The target was exodeoxyribonuclease III from Alphaproteobacteria.

Target sequence: MSPLTLGLRFPIMRIVTWNVNGLRARAAHVNRVIEELQPDVLMMQEIKMDAAIFPVDDFVAAGLPHTTAHGFKGRHGVAIASRQPLSDIDKTVLGGIDDGRHVSATVATSGGDLRLSSLYVPSGGDKPDVEINDKFAHKMAFMDDMKRFFAGSGFHVAGGDLNIAPGEQDVHDHKKCRRLVGHSDGERAIMAEAIETGEWIDTGRHLQPEGPLFSWWGYRFPPAFERNLGWRLDHLWLKHGHADKITGGSVFRDSRGWEKPSDHAPVILDLNVTAGG

Starting minibinder sequence: SFDDLTEEQVQRAAVLDVRVQNFANAREDDDDPAVAKMARLLRKIEKGEEFLRTNKQFTEESFKRLEALLDS

This is the structural model for those sequences.
């Protein structure tokens, strides 16, 4: 719900992250998310396009004219779209492979410059073992780099599709899922280390310490969505020193029920600042 | 229909769906062209109606067959 729908007044800045699972395929859904959620910032993953063809004019028309993208044809890709100007664009490669998984930028707010990081952590393949699965080794190297790269202080929101469900309540069945890529002990441990090292607040669990906060449901078993048998793979982290700015957040489940939807739902964070200063 | 599944079977099916997704994503660029083609085909099964049609015989036998494939 937008601040205007709730009768809220300034200051409220809304940040949304969403793995769109193909930006061209989801163009109408992206417009609908922007219309319904009224984000000041939309961070996107799996845009699946070369950054050179990013649809800037569509985002201008949608009210988020300031964009940056890091992506290649057909796979992965990340972007940030913002109501306010972006500066200090950074596309540093994490995990050793330049395949469109990170972009950071800065936006001015009434609470100071806010650093934004859109991240698409490698999915990690199908076996959680670095010795036999190079895709898992890439995921673990990416997480290790991310831990160090974002260890600094400041007003910073980082997140996106981190492809890890860290808590027992972040999957529908911890016992059955704990040996799967995305919820393995090693992944949960390295994410906990990243949060501790960077002094992050996991905003979703800050706002809802217990219970389901799933952001992803598999396509092939329709009861997964209907019965809420999901995974919490999408996150927004805020530096701990700014926790007092959190005013709300949620998962926008409705999008998962749309026609030909992304398998991920948008995740929302509301902050007690005004975008633009 | 999915209404006939026990709670345990529902949980197991949701887990298998994740395993299929992980396999499809991991193997779409496999060096073996047959494996890569299978992974890409599995990725294209995205809609509930088509998925329901392919899962009409959701039995213990079909669970075991799929699990064995994914374990290989």
């Amino acid at each position: 719900m937008s601040p205007l729908t709730l009768g809220l007044r300034f200051p409220i800045m809304r940040i949304v992250t969403w793995n769109v699972n193909g930006l061209r395929a989801r163009a109408a859904h992206v417009n609908r998310v922007i219309e319904e959620l009224q984000p000041d910032v939309l961070m996107m993953q799996e845009i699946k396009m070369d950054a050179a063809i990013f649809p800037v004019d569509d985002f201008v028309a949608a009210g988020l004219p300031h964009t940056t993208a890091h992506g290649f044809k057909g796979r992965h890709g990340v972007a940030i779209a913002s109501r306010q100007p972006l500066s200090d664009i950074d596309k540093t490669v994490l995990g050793g492979i330049d395949d469109g998984r990170h972009v950071s930028a800065t936006v001015a707010t009434s609470g100071g410059d806010l650093r934004l990081s859109s991240l698409y952590v490698p999915s990690g393949g199908d076996k959680p073992d670095v010795e036999i699965n190079d895709k898992f080794a890439h995921k673990m190297a990416f997480m290790d780099d991310m831990k160090r790269f974002f260890a600094g202080s400041g007003f910073h929101v980082a997140g996106g599709d981190l492809n890890i469900a860290p808590g027992e309540q972040d999957v529908h069945d911890h016992k059955k899922c704990r040996r799967l890529v995305g919820h393995s002990d090693g992944e949960r441990a390295i994410m906990a280390e990243a949060i501790e090292t960077g002094e992050w607040i996991d905003t979703g669990r800050h706002l809802q310490p217990e219970g389901p906060l799933f952001s992803w449901w598999g396509y092939r078993f329709p009861p997964a969505f209907e019965r809420n048998l999901g995974w919490r793979l999408d996150h927004l982290w805020l530096k701990h020193g700014h926790a007092d700015k959190i005013t709300g957040g949620s998962v926008f489940r409705d999008s998962r029920g749309w026609e030909k939807p992304s398998d991920h739902a948008p995740v929302i964070l509301d902050l007690n600042v005004t975008a633009g200063g | 229909s999915f209404d006939d599944l026990t709670e345990e079977q529902v949980q197991r099916a949701a887990v298998l769906d994740v395993r299929v997704q992980n396999f499809a994503n991991a193997r779409e660029d496999d060096d073996d062209p047959a494996v890569a083609k299978m992974a890409r085909l599995l990725r294209k099964i995205e809609k509930g109606e088509e998925f329901l049609r392919t899962n009409k015989q959701f039995t213990e036998e079909s669970f075991k067959r799929l699990e064995a494939l994914l374990d290989s």

Every structure and binding effect described here was computed, not measured.

The binder mutant A26->L + D29->N ranked worse than the starting design, which remained the template. Leucine kept alanine's contacts with target G125 and D126 and also reached K135. Neutral asparagine, however, gave up the salt bridge to that lysine, a loss the extra packing may not have repaid.

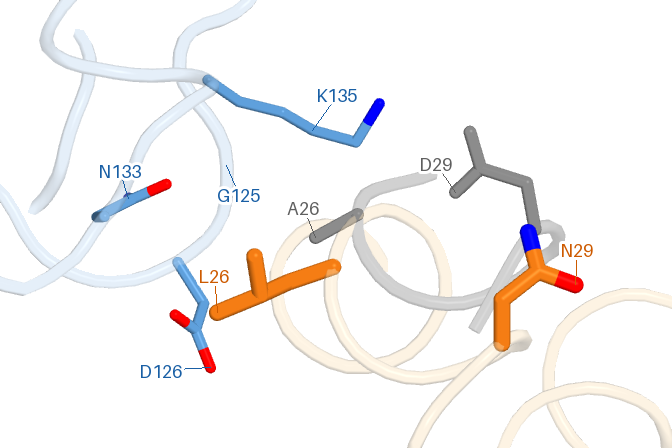
A26->L + D29->N near target G125, D126 and K135, with old side chains in gray, new ones in orange and target residues in blue. Each close-up shows one of several predicted models, with close polar atoms joined by dashes; the text counts only contacts that most of the models share.

A13->D + L42->A ranked far worse, and the binder could no longer be placed with confidence. A13 had rested against target F221, and L42 had made a backbone hydrogen bond to target R220. A carboxylate against an aromatic face could be costly, as could shortening a leucine that may support the binder's helices.

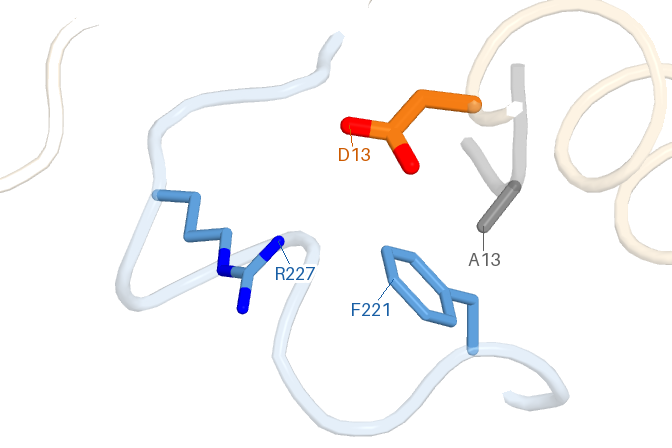
A13->D beside target F221 and R227.

With Q11->L + K47->E, predicted binding was essentially unchanged, and the template stayed. Position 11 traded a hydrogen bond to target H172 for packing against L229, so polar and nonpolar side chains each found a partner. Position 47 had no stable target contact either way. Binder D17 lost its hydrogen bonds to the target backbone, while binder L52 gained contact with R220.

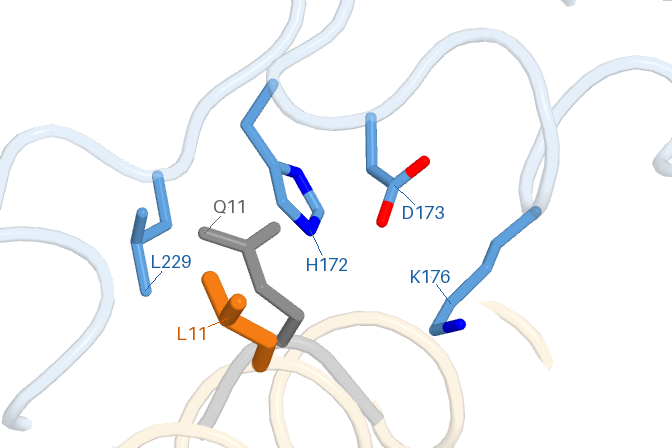
Q11->L among target H172, D173, K176 and L229.

V20->T + F51->I ranked level with the template and was not kept. Threonine, close to valine in shape, lay against target R220 as valine had. F51 had only grazed that arginine, so little was apparently lost when isoleucine made no lasting contact.

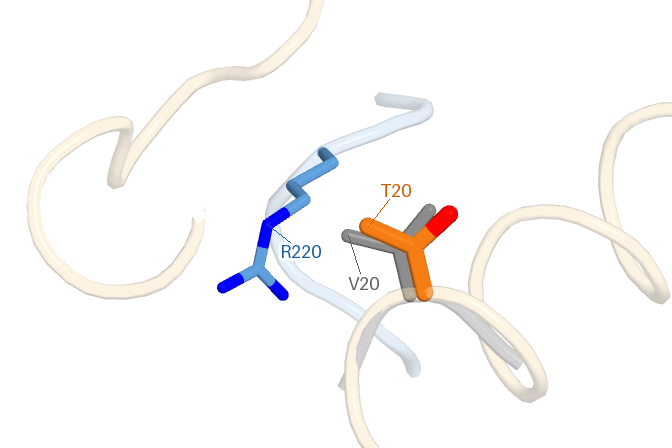
V20->T next to target R220.

F2->Y + L5->E likewise left predicted binding about where it was and was set aside. F2 had covered target F221, P222 and P223, and L5 had also met F221, but neither replacement held on. Binder E46 gained a salt bridge to target R220, while binder D17 and Q21 each lost a hydrogen bond. The N-terminal packing thus looked dispensable.

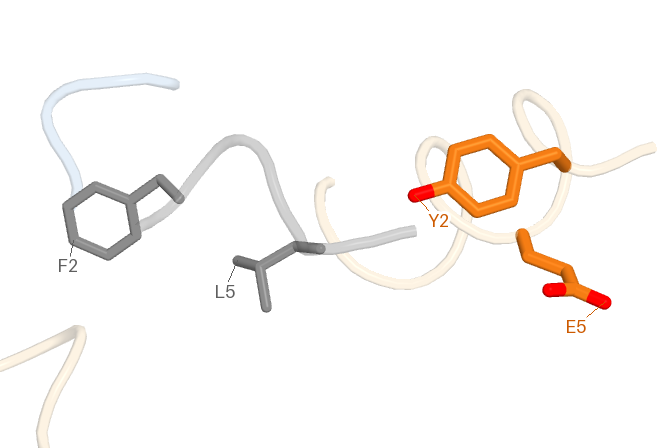
F2->Y + L5->E, with the old binder overlaid on the new pose and no target residue near enough to draw.

F23->L + K47->Y was predicted to strengthen binding and became the template. Direct contacts did not explain this, since position 23 only brushed target D126 before and after, and position 47 stayed off the interface. The gain may have come from adjustments along the first helix: binder Q21 now lay against target W216, N22 hydrogen-bonded to the backbone of target V181, and N25 met target S123. Binder R27 lost both its salt bridge to target D126 and its unfavorable proximity to K127.

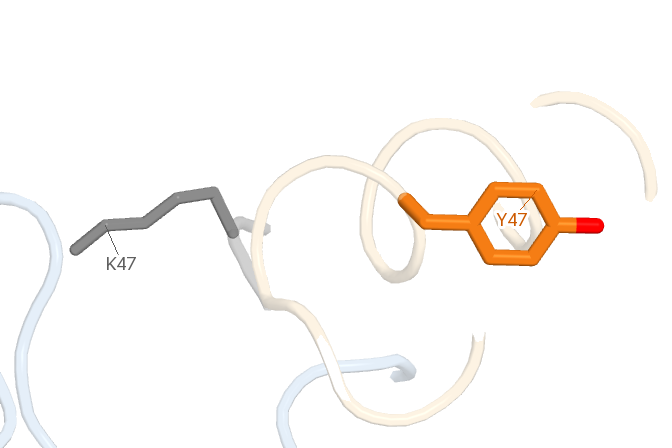
K47->Y, with the old binder superimposed on the new pose and no target residue within drawing range.

A13->S + V15->A made no real difference in silico and was not adopted. Serine still fitted against target F221, suggesting that a small, uncharged side chain sufficed there. Alanine reduced valine's packing on target K176 to glancing contacts, but binder Q11 moved onto that lysine, perhaps compensating.

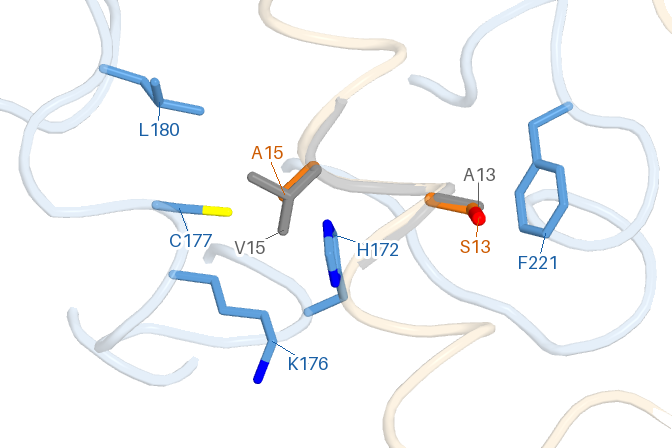
A13->S + V15->A with target H172, K176, C177, L180 and F221.

D17->Y + R43->Q underperformed the template in silico. D17 had nestled against target G218, R220 and F221, engaging R220 through both hydrogen bonds and a salt bridge. Tyrosine kept only packing on R220 and F221, and binder A14, V20 and Q21 also lost contacts. Glutamine at 43 dropped a salt bridge and only skimmed target Y219. The site at 17 plausibly preferred a compact acid, though the two substitutions were not separated.

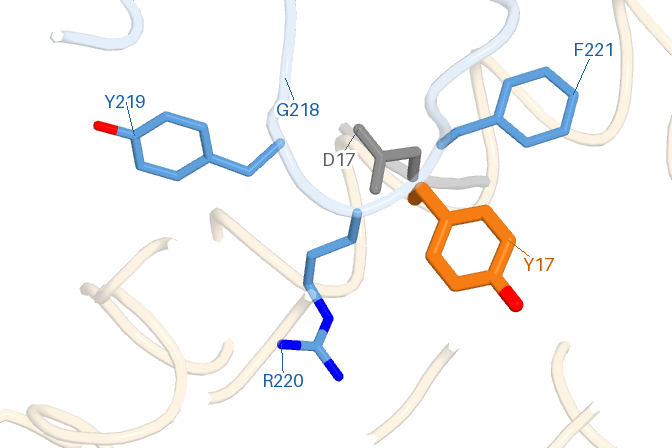
D17->Y against target G218, Y219, R220 and F221.

Predicted binding was reduced by Q21->D + E28->Q. Aspartate stayed against target W216 and R220 and turned glutamine's hydrogen bond with R220 into a salt bridge, but it also brought negative charge close to target D263. That repulsion may have outweighed the new pairing. Position 28 meanwhile lost its salt bridge to target R75.

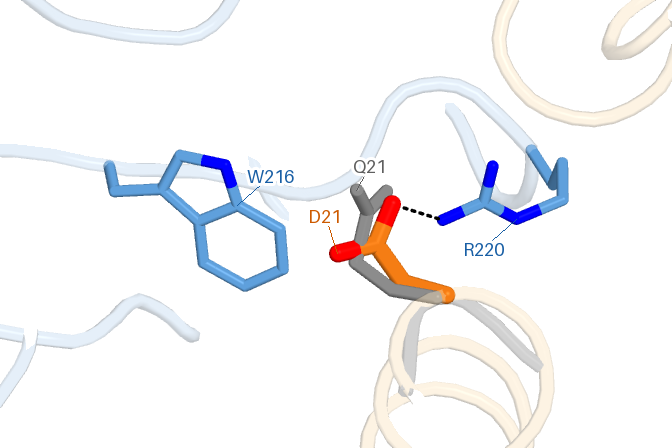
Q21->D beside target W216 and R220.

L5->W + E8->R also ranked worse. L5 had touched target F221 and E8 had paired with target K176, whereas neither new residue made a stable contact. Reversing the charge opposite a lysine was a plausible cost, and binder A14, I45 and L52 lost packing as well.

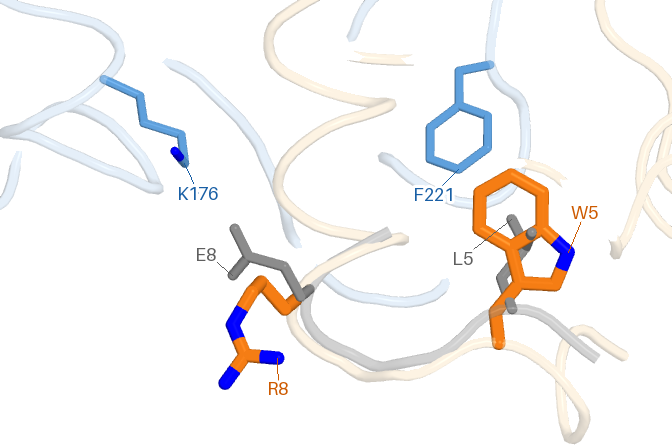
L5->W + E8->R near target K176 and F221.

E28->Q + L52->F ranked about the same as the template, which was retained. Phenylalanine extended leucine's contact with target R220 to F221, and the salt bridge to target R75 was again lost. Unless those effects cancelled, that bridge mattered little, which would point to Q21->D as the likelier liability in the earlier pair.

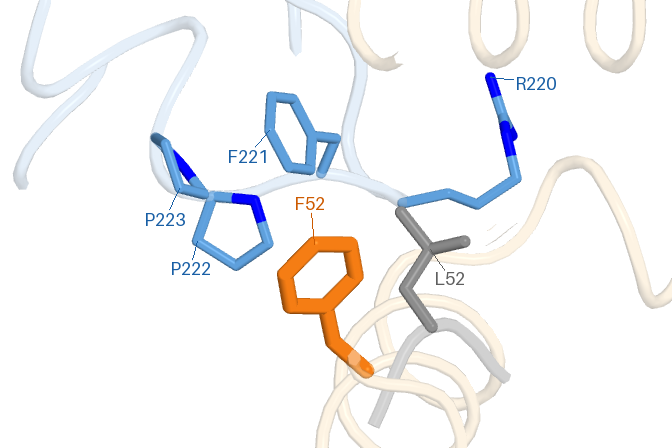
L52->F by target R220, F221, P222 and P223.

Q9->N + E28->G outperformed the template in silico and replaced it. Position 9 had no steady partner on the target before or after, and glycine gave up the bridge to target R75, but the pose shifted. Binder D30 now held target R220 by a salt bridge and a backbone hydrogen bond, Q11 gained packing on target L229, and F2 and L5 left target F221. Glycine may have freed the binder's loop to deliver D30, although its effect was not isolated.

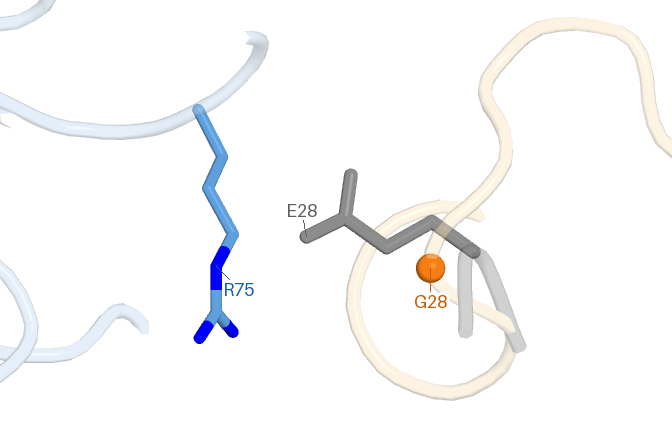
E28->G near target R75.

D17->A + V20->L was predicted to weaken binding severely. Alanine still touched target R220 and F221 but lost G218 and the hydrogen bond to the R220 backbone. Leucine, though larger than valine, hardly reached R220. The pose moved again, and binder D30 let go of that arginine. Renewed target contacts from binder F2 and E8 apparently could not offset this loosening around R220.

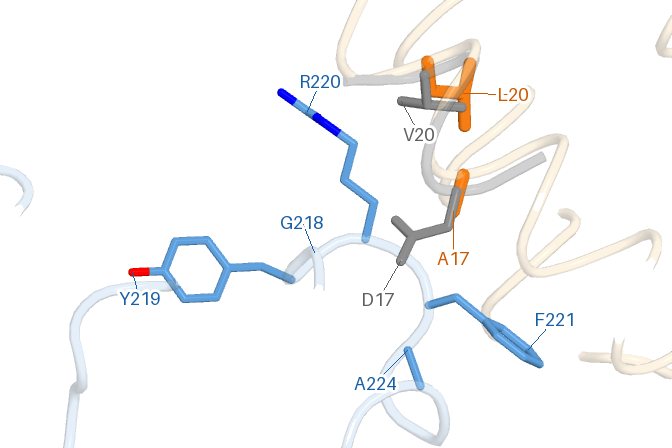
D17->A + V20->L alongside target G218, Y219, R220 and F221.

For L23->N + N25->L, predicted binding was reduced. Asparagine at 23 turned a faint contact with target D126 into a hydrogen bond, and leucine at 25 kept the contact with target S123. However, binder N22 lost its bond to the target V181 backbone and A26 came away from target G125 and D126, suggesting that this end of the helix sat less well.

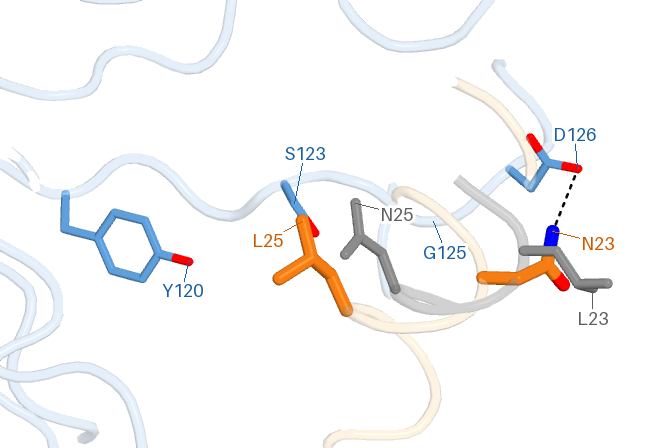
L23->N + N25->L near target Y120, S123, G125 and D126.

D30->F + A39->V underperformed in silico. Both new residues lay against target R220, as A39 had, but phenylalanine replaced D30's salt bridge and backbone hydrogen bond with packing alone. Binder D17 lost its bond to the R220 backbone, and V20 and L42 lost their packing on R220. Added bulk may have crowded the arginine, and new target contacts from binder F2 did not rescue the mutant.

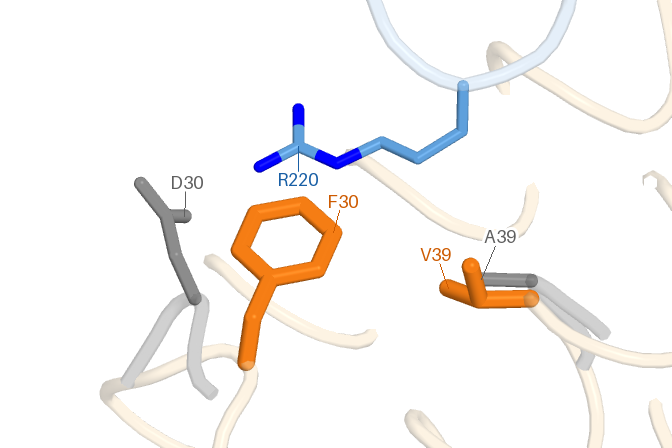
D30->F + A39->V around target R220.

The best design overall carried Q9->N + F23->L + E28->G + K47->Y. It ranked far better than the starting design and had a confidently predicted interface, although none of these four residues made a firm target contact.

Final binder sequence: SFDDLTEENVQRAAVLDVRVQNLANARGDDDDPAVAKMARLLRKIEYGEEFLRTNKQFTEESFKRLEALLDS

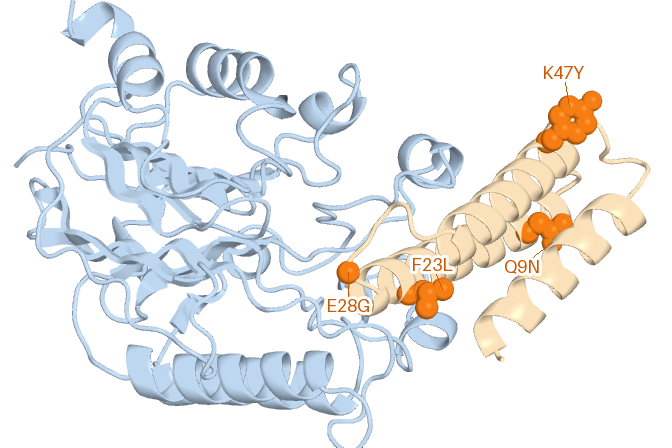
The final complex, with the target in pale blue, the binder in pale orange and side chains that differ from the start as orange spheres.

Taken together, the predictions favored a binder that enclosed target R220 and F221. Around R220, they favored aspartate at binder positions 17 and 30, neutral glutamine at 21, a compact valine or threonine at 20, and alanine at 39. Against F221, they favored a small, uncharged residue at 13 and leucine at 42. Binder V10, A14 and V18, which were never varied, supplied nonpolar packing on target F221, L229, L180, W216 and W231, while N22 bonded to the target V181 backbone. Positions 11 and 15 appeared more tolerant, and glycine in the loop at 28 accompanied the preferred pose.

Since substitutions came in pairs, the cautions remain inferences. The predictions argued against removing the acids at 17 or 30, putting charge at 13, adding an acid near target D263, or disturbing the helix end that lay on target G125 and D126. A new hydrogen bond or salt bridge was not enough when the surrounding fit suffered.